# Reading the interface between a minibinder and ribosomal protein bS18

Target, the small ribosomal subunit protein bS18 from Alphaproteobacteria: MRKNNLNAKTRSCPLEGVGADLINYKNIKLLEQFVSERGKILPSRITGVHAKKQRALKKEIKRARALALLPYEYI

Starting binder, 74 residues: SDEEFDRAIEIMRPIIREYRRRHPLRRSSKYYYLPPEMREFVFEVIDNYPKFKSFREARRYARREARRRGFLPQ

Here is the predicted structure of the unmutated complex.
């Protein structure tokens, strides 16, 4: 079922039920959902991601950037 | 472990940089800068890193294998 797509900042953690093993540098489709169009890692306050999973996202996104799988911040 | 992953990533970074220098990306390639076969190679080296006896041995292997597969010049 589709949720309120117009302004989703008030919803619960979008990674609820997603195993920590799925938050990895190879899963670019997942990681790119938490990076802005300018390549910035979206803050957990905006995405609603739980702190533990936010730390994992940040680590794996940085790994993906190092391997040229995701862009660094872009102007 | 995380340390092994970070070491393996450090092996692959210069190889990827060399590859990209020779294969400049177009603007539409903000994500997935590497072609699928290069991505698979990167994942293979990182996954297999613990099998090497040392960082230098793994780095030497990765560079030789990159050349064999055509990602770097001979």
């Amino acid at each position: 079922m589709r949720k309120n797509n117009l302004n989703a900042k008030t919803r619960s953690c979008p990674l609820e039920g997603v195993g920590a093993d799925l938050i990895n540098y190879k899963n670019i489709k997942l990681l790119e959902q938490f990076v802005s169009e300018r390549g910035k890692i979206l803050p957990s306050r905006i995405t609603g991601v739980h702190a533990k999973k936010q730390r994992a996202l940040k680590k794996e996104i940085k790994r993906a950037r190092a391997l040229a799988l995701l862009p660094y911040e872009y102007i | 472990s995380d340390e092994e992953f970070d070491r393996a990533i450090e092996i692959m970074r210069p190889i990827i940089r060399e590859y990209r220098r020779r294969h400049p990306l177009r603007r539409s390639s903000k994500y997935y800068y590497l072609p699928p076969e290069m991505r698979e190679f990167v994942f293979e080296v990182i996954d297999n890193y613990p099998k090497f006896k040392s960082f230098r041995e793994a780095r030497r292997y990765a560079r030789r294998e990159a050349r064999r597969r055509g990602f770097l010049p001979q």

The site centres on a target helix bearing positively charged K59 and R63 and nonpolar A66 and L67. It continues into a loop beginning at A68, with Y25 and K26 alongside. The binder meets it with its first two helices and the loop between them.

All structures here are computed rather than measured, as is every judgement that binding rises, falls or holds. Each mutant is built on the current lead, initially the starting binder, and all changes are to binder residues.

## 1. D2→E, S28→G, Y31→L

D2 forms salt bridges with target K59 and R63, plus a backbone hydrogen bond to R63. In the binder's loop, S28 has no lasting partner, while Y31 lies against target E32, L70 and P71.

With these changes, the modelled complex seems more loosely bound. E2 retains only the K59 bridge and L31 loses the tyrosine's contacts. Either loss could contribute.

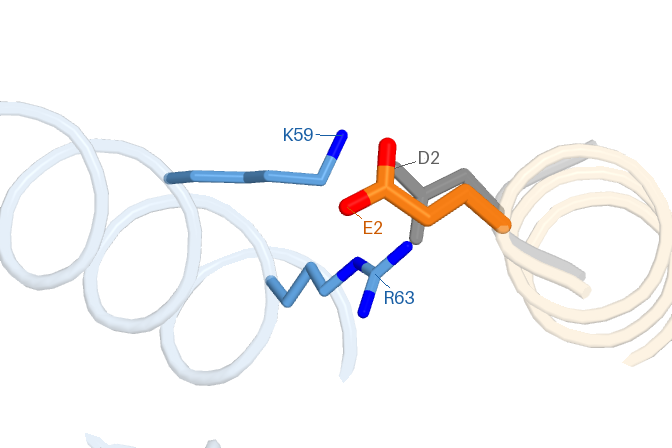
D2→E beside target K59 and R63, with the old side chain gray, the new one orange and target residues blue. Only one of the repeated predictions is pictured each time, with dashes for its possible hydrogen bonds; only those that persist from model to model count as bonds in the text.

## 2. D2→R, I9→F, Y32→F

D2 pairs with the target's positive patch, I9 rests on target R63 and L67, and Y32 grazes target L69.

This set is predicted to underperform the current lead. Although F9 additionally reaches target Y25, R2 puts a positive charge near K59 and R63. Repulsion in place of attraction is the likely cost.

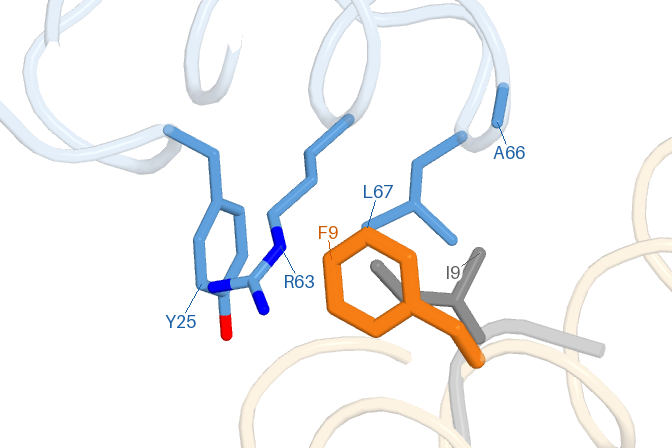
I9→F among target Y25, R63, A66 and L67.

## 3. D2→L, K30→Y, V42→E

Besides the charge-paired D2, this mutant alters K30, which brushes target E37 and P71, and V42, which meets target L67 from helix 2.

Its computed binding is far inferior. L2 keeps the backbone hydrogen bond but cannot form salt bridges, and Y30 finds no partner. E42 presses a carboxylate against L67, probably a poor match for a hydrocarbon side chain.

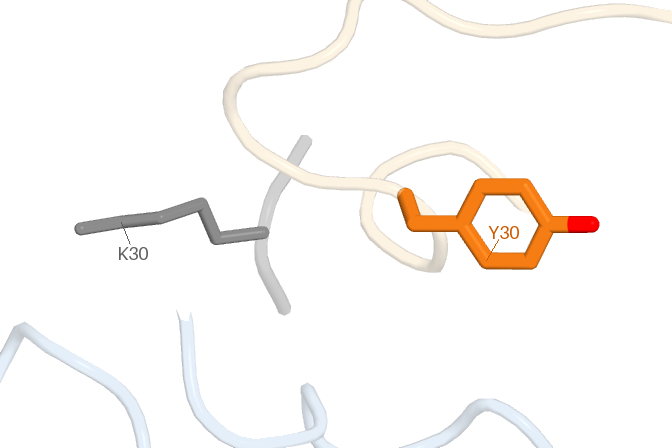
K30→Y, with the old binder laid onto the new pose and no target residue near enough to draw.

## 4. R20→Y, Y32→R, V42→P

R20 leans on target A68, Y32 skims target L69, and V42 contacts target L67.

The predicted verdict is greatly reduced binding. The mutant cannot be placed reliably on the target, so its contacts are unknown. Proline lacks the backbone NH that a helix uses for hydrogen bonding, making P42 a plausible suspect.

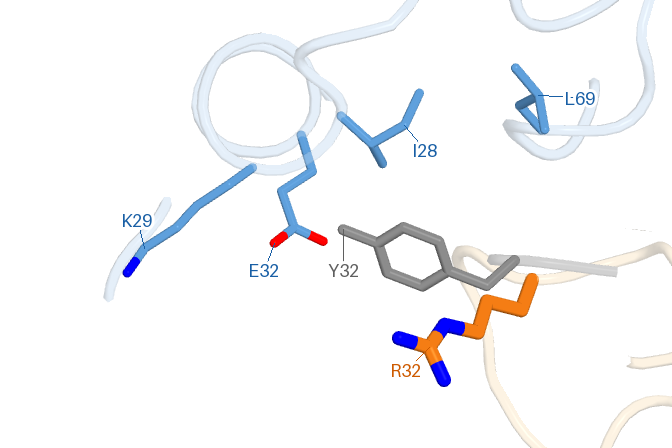
Y32→R with target I28, K29, E32 and L69.

## 5. I16→V, H23→N, K30→G

I16 sits against target L67. H23 has no regular contact, and K30 lies at the fringe of the site.

The modelled complex seems just as tightly bound, and the current lead stays. V16 still covers L67, while N23 and G30 have no stable partners. The nonpolar contact apparently survives the loss of one carbon.

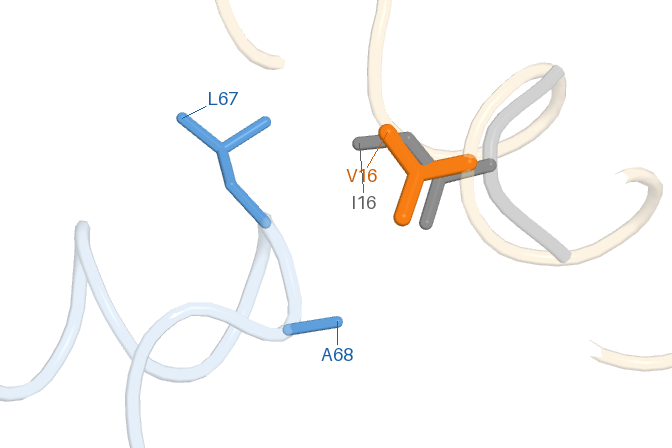
I16→V next to target L67 and A68.

## 6. R13→A, Y32→E, F43→Y

R13 rests on target A66, Y32 grazes target L69, and F43 spans target Y25, K26 and L69.

The set is expected to underperform the current lead. A13 only brushes A66 and L67, E32 of the binder has no partner, and Y43 loses L69. Thinner packing may be responsible, although binder I9 and L34 pick up contacts.

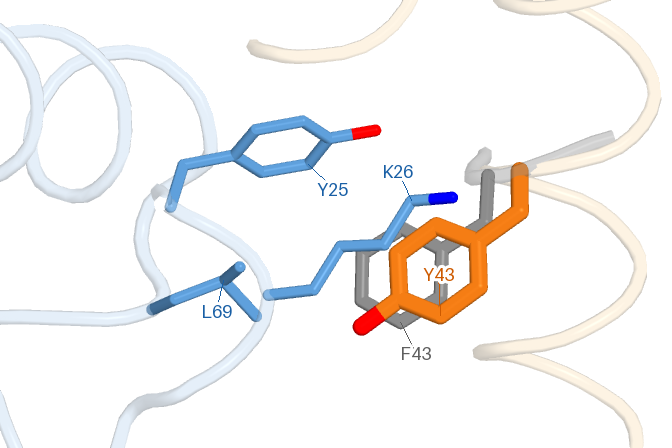
F43→Y near target Y25, K26 and L69.

## 7. I9→M, F43→R, I46→V

I9 meets target R63 and L67, F43 covers target Y25, K26 and L69, and I46 touches target Y25 and L67.

Predicted binding is about level with the current lead, which is retained. The binder shifts: R43 makes only glancing contact, M9 takes target A66 and L67, and V46 takes Y25 and K26. New packing of binder F5 and M12 on L67, and V42 on L69, may offset the losses, which include binder D6's salt bridge.

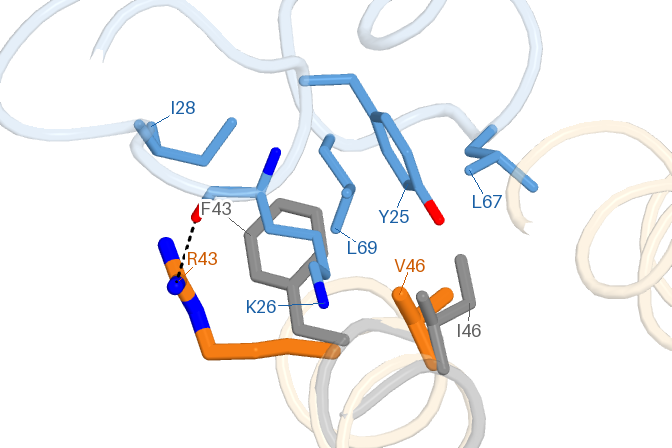
F43→R and I46→V with target Y25, K26, I28, L67 and L69, the old binder laid onto the new pose.

## 8. R13→Y, L34→A, I46→V

R13 contacts target A66, L34 skims target L67 and A68, and I46 lies on target Y25 and L67.

The computed verdict is sharply reduced binding. Y13 keeps A66 and A34 makes a backbone hydrogen bond with A68, but V46 hardly reaches its partners. Binder R20 and Y31 also lose contacts. Since valine was tolerated in mutant 7, its effect may depend on compensating packing nearby.

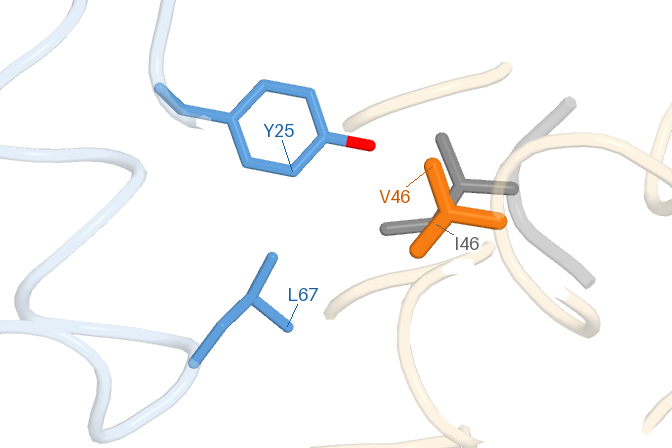
I46→V facing target Y25 and L67.

## 9. D2→S, D6→S, I46→K

D2 and D6 both form salt bridges with target R63, and D2 also with K59. I46 covers target Y25 and L67.

With this trio, the predicted complex seems looser. Neither serine holds a contact, and in a shifted pose K46 keeps only Y25. Leaving the positive patch without either acid probably hurts.

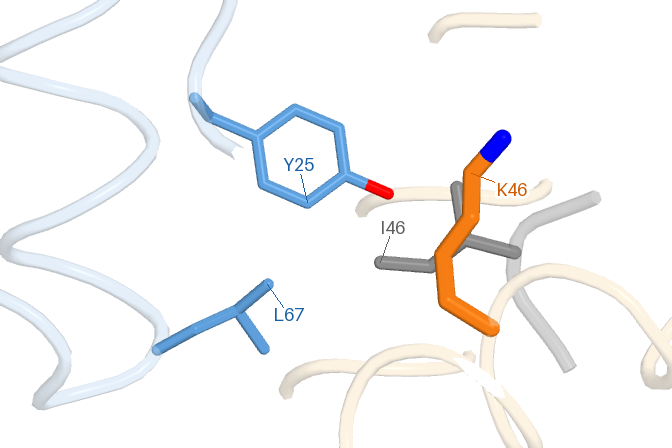
I46→K beside target Y25 and L67.

## 10. I16→D, K30→R, Y33→V

I16 contacts target L67, K30 brushes target E37 and P71, and Y33 lies on target A68 and P71.

The set is predicted to fall short of the current lead. The pose moves, with R30 hydrogen-bonding to the backbone of target Y72 and E73, and V33 meeting L70 and P71. D16, however, abandons L67. Replacing nonpolar cover with a charge may outweigh the new bonds.

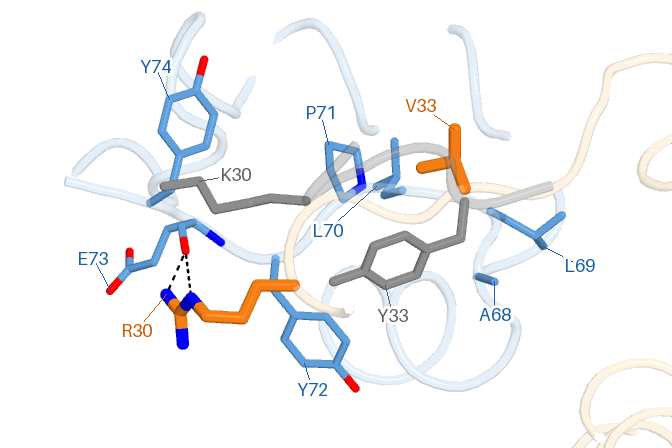
K30→R and Y33→V along target A68 to Y74, the old binder laid onto the new pose.

## 11. D6→E, R13→M, K30→T

D6 pairs with target R63, R13 rests on target A66, and K30 is peripheral.

Computed binding is essentially indistinguishable, so the changes are not kept. E6 preserves the salt bridge, M13 preserves the A66 contact, and T30 meets target Y74. Position 13 appears able to do its packing without a charge.

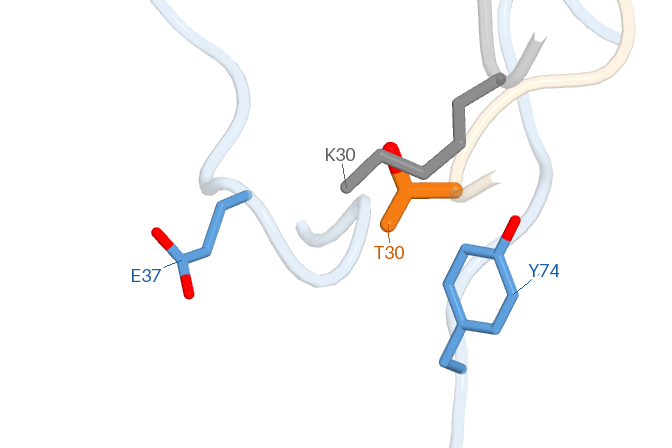
K30→T with target E37 and Y74.

## 12. F5→H, Y31→F, L34→I

F5 lies against target R63, Y31 against target E32, L70 and P71, and L34 lightly against target L67 and A68.

The predicted verdict is unchanged binding, and the current lead stands. H5 moves to target Y25, I34 stays marginal, and F31 loses the tyrosine's contacts. Those contacts thus seem dispensable in this pose, which points suspicion in mutant 1 toward D2→E.

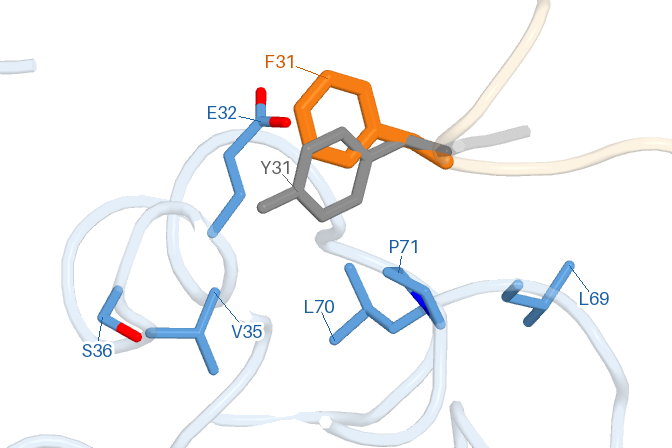
Y31→F with target E32, V35, S36, L69, L70 and P71.

## 13. F5→H, Y33→I, F43→A

All three are aromatic contacts: F5 with target R63, Y33 with target A68 and P71, and F43 with target Y25, K26 and L69.

The modelled complex seems much more loosely bound. H5 stays on R63, but I33 only skims A68 and L69, and A43 keeps just K26. As H5 was tolerated before, losing the two other rings together is the likelier cause.

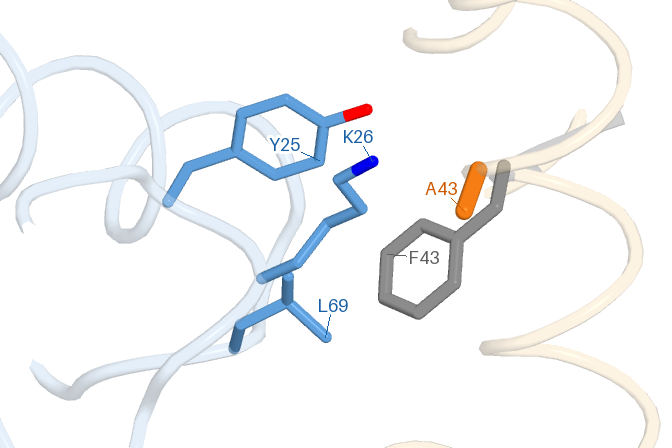
F43→A opposite target Y25, K26 and L69.

## 14. D2→E, D6→G, R13→Y

D2 and D6 engage the target's positive patch, and R13 contacts target A66.

This set is expected to underperform the current lead. E2 bridges both K59 and R63 but lacks the backbone hydrogen bond, G6 has no partner, and Y13 scarcely reaches A66. Glycine may also destabilize helix 1, compounding these losses.

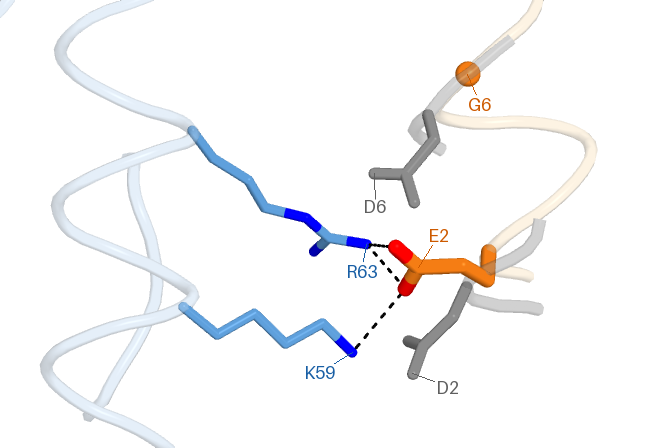
D2→E and D6→G beside target K59 and R63.

## 15. E4→I, I16→F, D47→N

E4 has no settled partner, I16 touches target L67, and D47 forms a salt bridge with target K26.

Predicted binding is superior, and this mutant becomes the current lead. F16 covers both L67 and A68, I4 grazes target Y25, and N47 has no steady contact. The pose shifts, bringing binder F5 and M12 onto L67 and I9 onto A66. Broader nonpolar packing seems to outweigh the lost salt bridges of D47 and D6, though no single change can be credited.

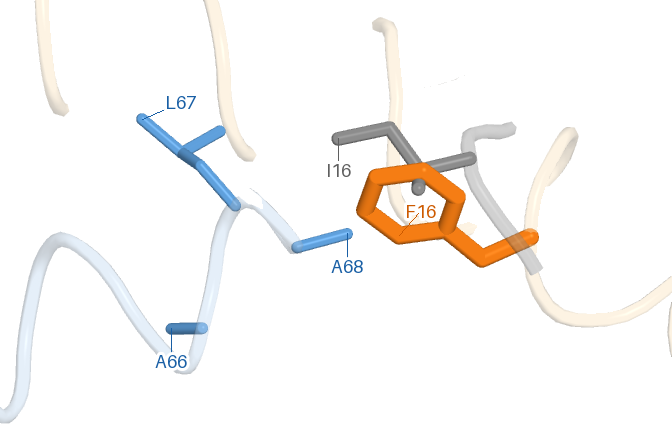
I16→F over target A66, L67 and A68.

## 16. A8→L, F43→Y, I46→V

In the new pose, A8 skims target L67, F43 contacts target K26, I28 and L69, and I46 meets target Y25 and K26.

The computed verdict is about the same binding, leaving the current lead in place. Y43 keeps I28 and L69, and V46 keeps K26. L8 takes up the Y25 contact that position 46 releases, perhaps balancing the exchange.

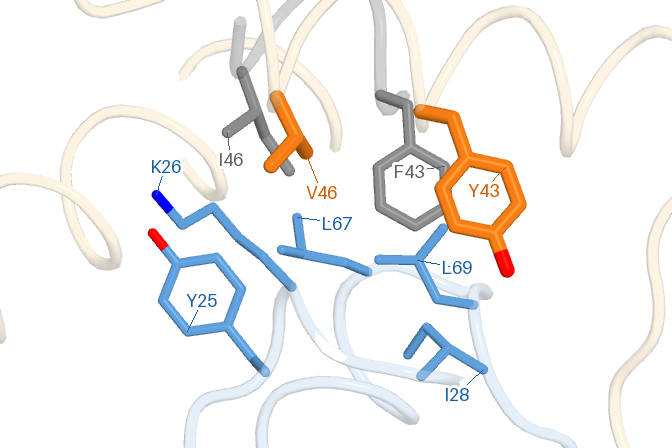
I46→V and F43→Y among target Y25, K26, I28, L67 and L69.

## 17. A8→K, F16→M, F43→Y

A8 is at the edge of target L67, F16 covers L67 and A68, and F43 lies on target K26, I28 and L69.

The predicted complex seems far looser. K8 has no partner, M16 keeps both contacts, and Y43 moves to target Y25 and K26. The binder shifts, and its F5 and I9 lose L67 and A66 respectively. Since Y43 was just tolerated, K8 or M16 may be undoing the packing gained in mutant 15.

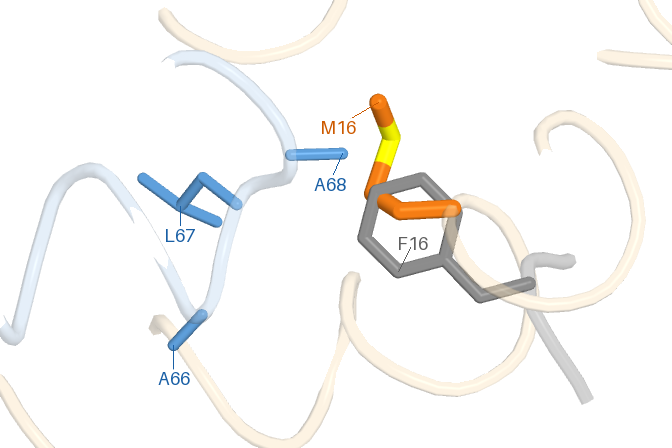
F16→M over target A66, L67 and A68.

## 18. S28→G, S29→R, R63→V

The two loop serines have no lasting target contacts. Nor does the binder's own R63, in helix 3.

This set is predicted to outperform the current lead and replaces it. G28 forms a backbone-to-backbone hydrogen bond with target I75, while R29 both hydrogen-bonds to and lies against target Y72. Binder Y31 gains target R65, and Y33 gains L69 and L70, although M12, F16 and Y31 each give up a contact. V63 stays off the interface.

Glycine's flexibility and arginine's reach may help the loop fit the target's tail. G28 made no such bond in mutant 1, so context probably matters.

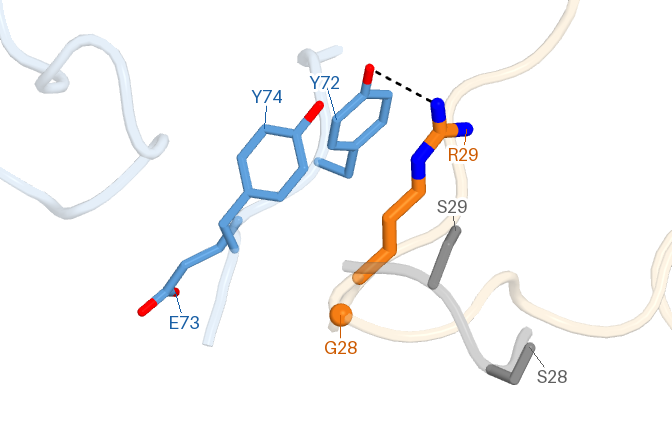
S29→R and S28→G near target Y72, E73 and Y74, the old binder laid onto the new pose.

## 19. F16→Y, K30→R, V42→L

F16 rests on target L67. K30 now lies against target E73 and shares a backbone hydrogen bond with it, while V42 contacts target L67 and L69.

Computed binding is far inferior. Y16 adds a hydrogen bond to the L67 backbone and L42 keeps both partners, but R30 leaves E73 for Y72. Binder G28 loses its bond to I75, R29 its packing on Y72, and Y31 its packing on R65. The loosened loop is a likely cause, whichever change triggers it.

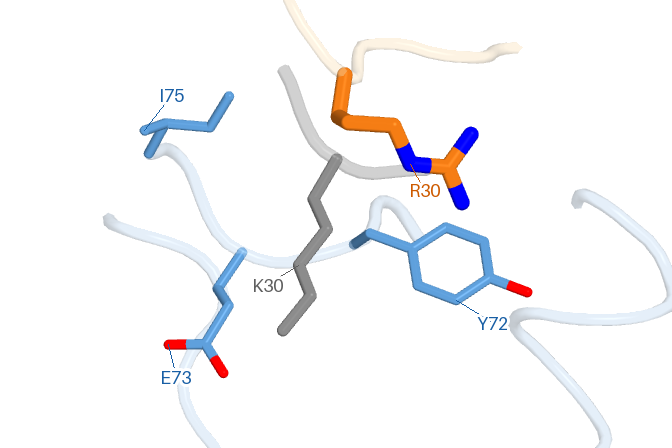
K30→R with target Y72, E73 and I75.

## The final design

The best design is mutant 18, which carries E4→I, I16→F, D47→N, S28→G, S29→R and R63→V. Its modelled interface is confident, and its predicted binding is far better than that of the starting binder.

Final sequence: SDEIFDRAIEIMRPIFREYRRRHPLRRGRKYYYLPPEMREFVFEVINNYPKFKSFREARRYAVREARRRGFLPQ

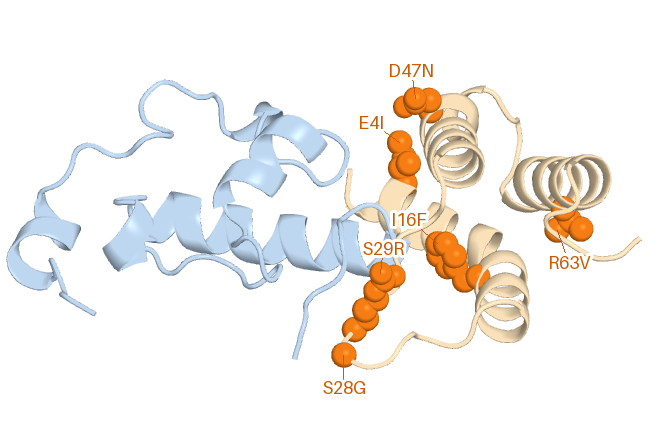
The final complex, with the target pale blue, the binder pale orange and side chains that differ from the start as orange spheres.

## What the target wants

The predictions favor nonpolar cover of target A66, L67 and L69, supplied by binder F5, I9, F16 and V42, with F43 and I46 extending it toward target Y25 and K26. They also favor aspartate at binder position 2, facing target K59 and R63. The salt bridges from positions 6 and 47 appear expendable when packing improves, and N47 ends up hydrogen-bonded to target K26.

Along the target's tail, the favored loop combines backbone hydrogen bonds (binder G28 to I75, K30 to E73, L34 to A68) with long or aromatic side chains. Binder R29 and Y31 meet target Y72, Y31 also meets R65, and Y33 covers L69 to P71.

The predictions disfavor a positive charge at binder position 2, acids at 16 or 42 beside target L67, proline in helix 2, and shrinking the rings at 33 and 43 together. Every mutant that replaced D2, Y33 or V42 was predicted to bind less well. Because changes always came in threes, these preferences remain inferences about combinations.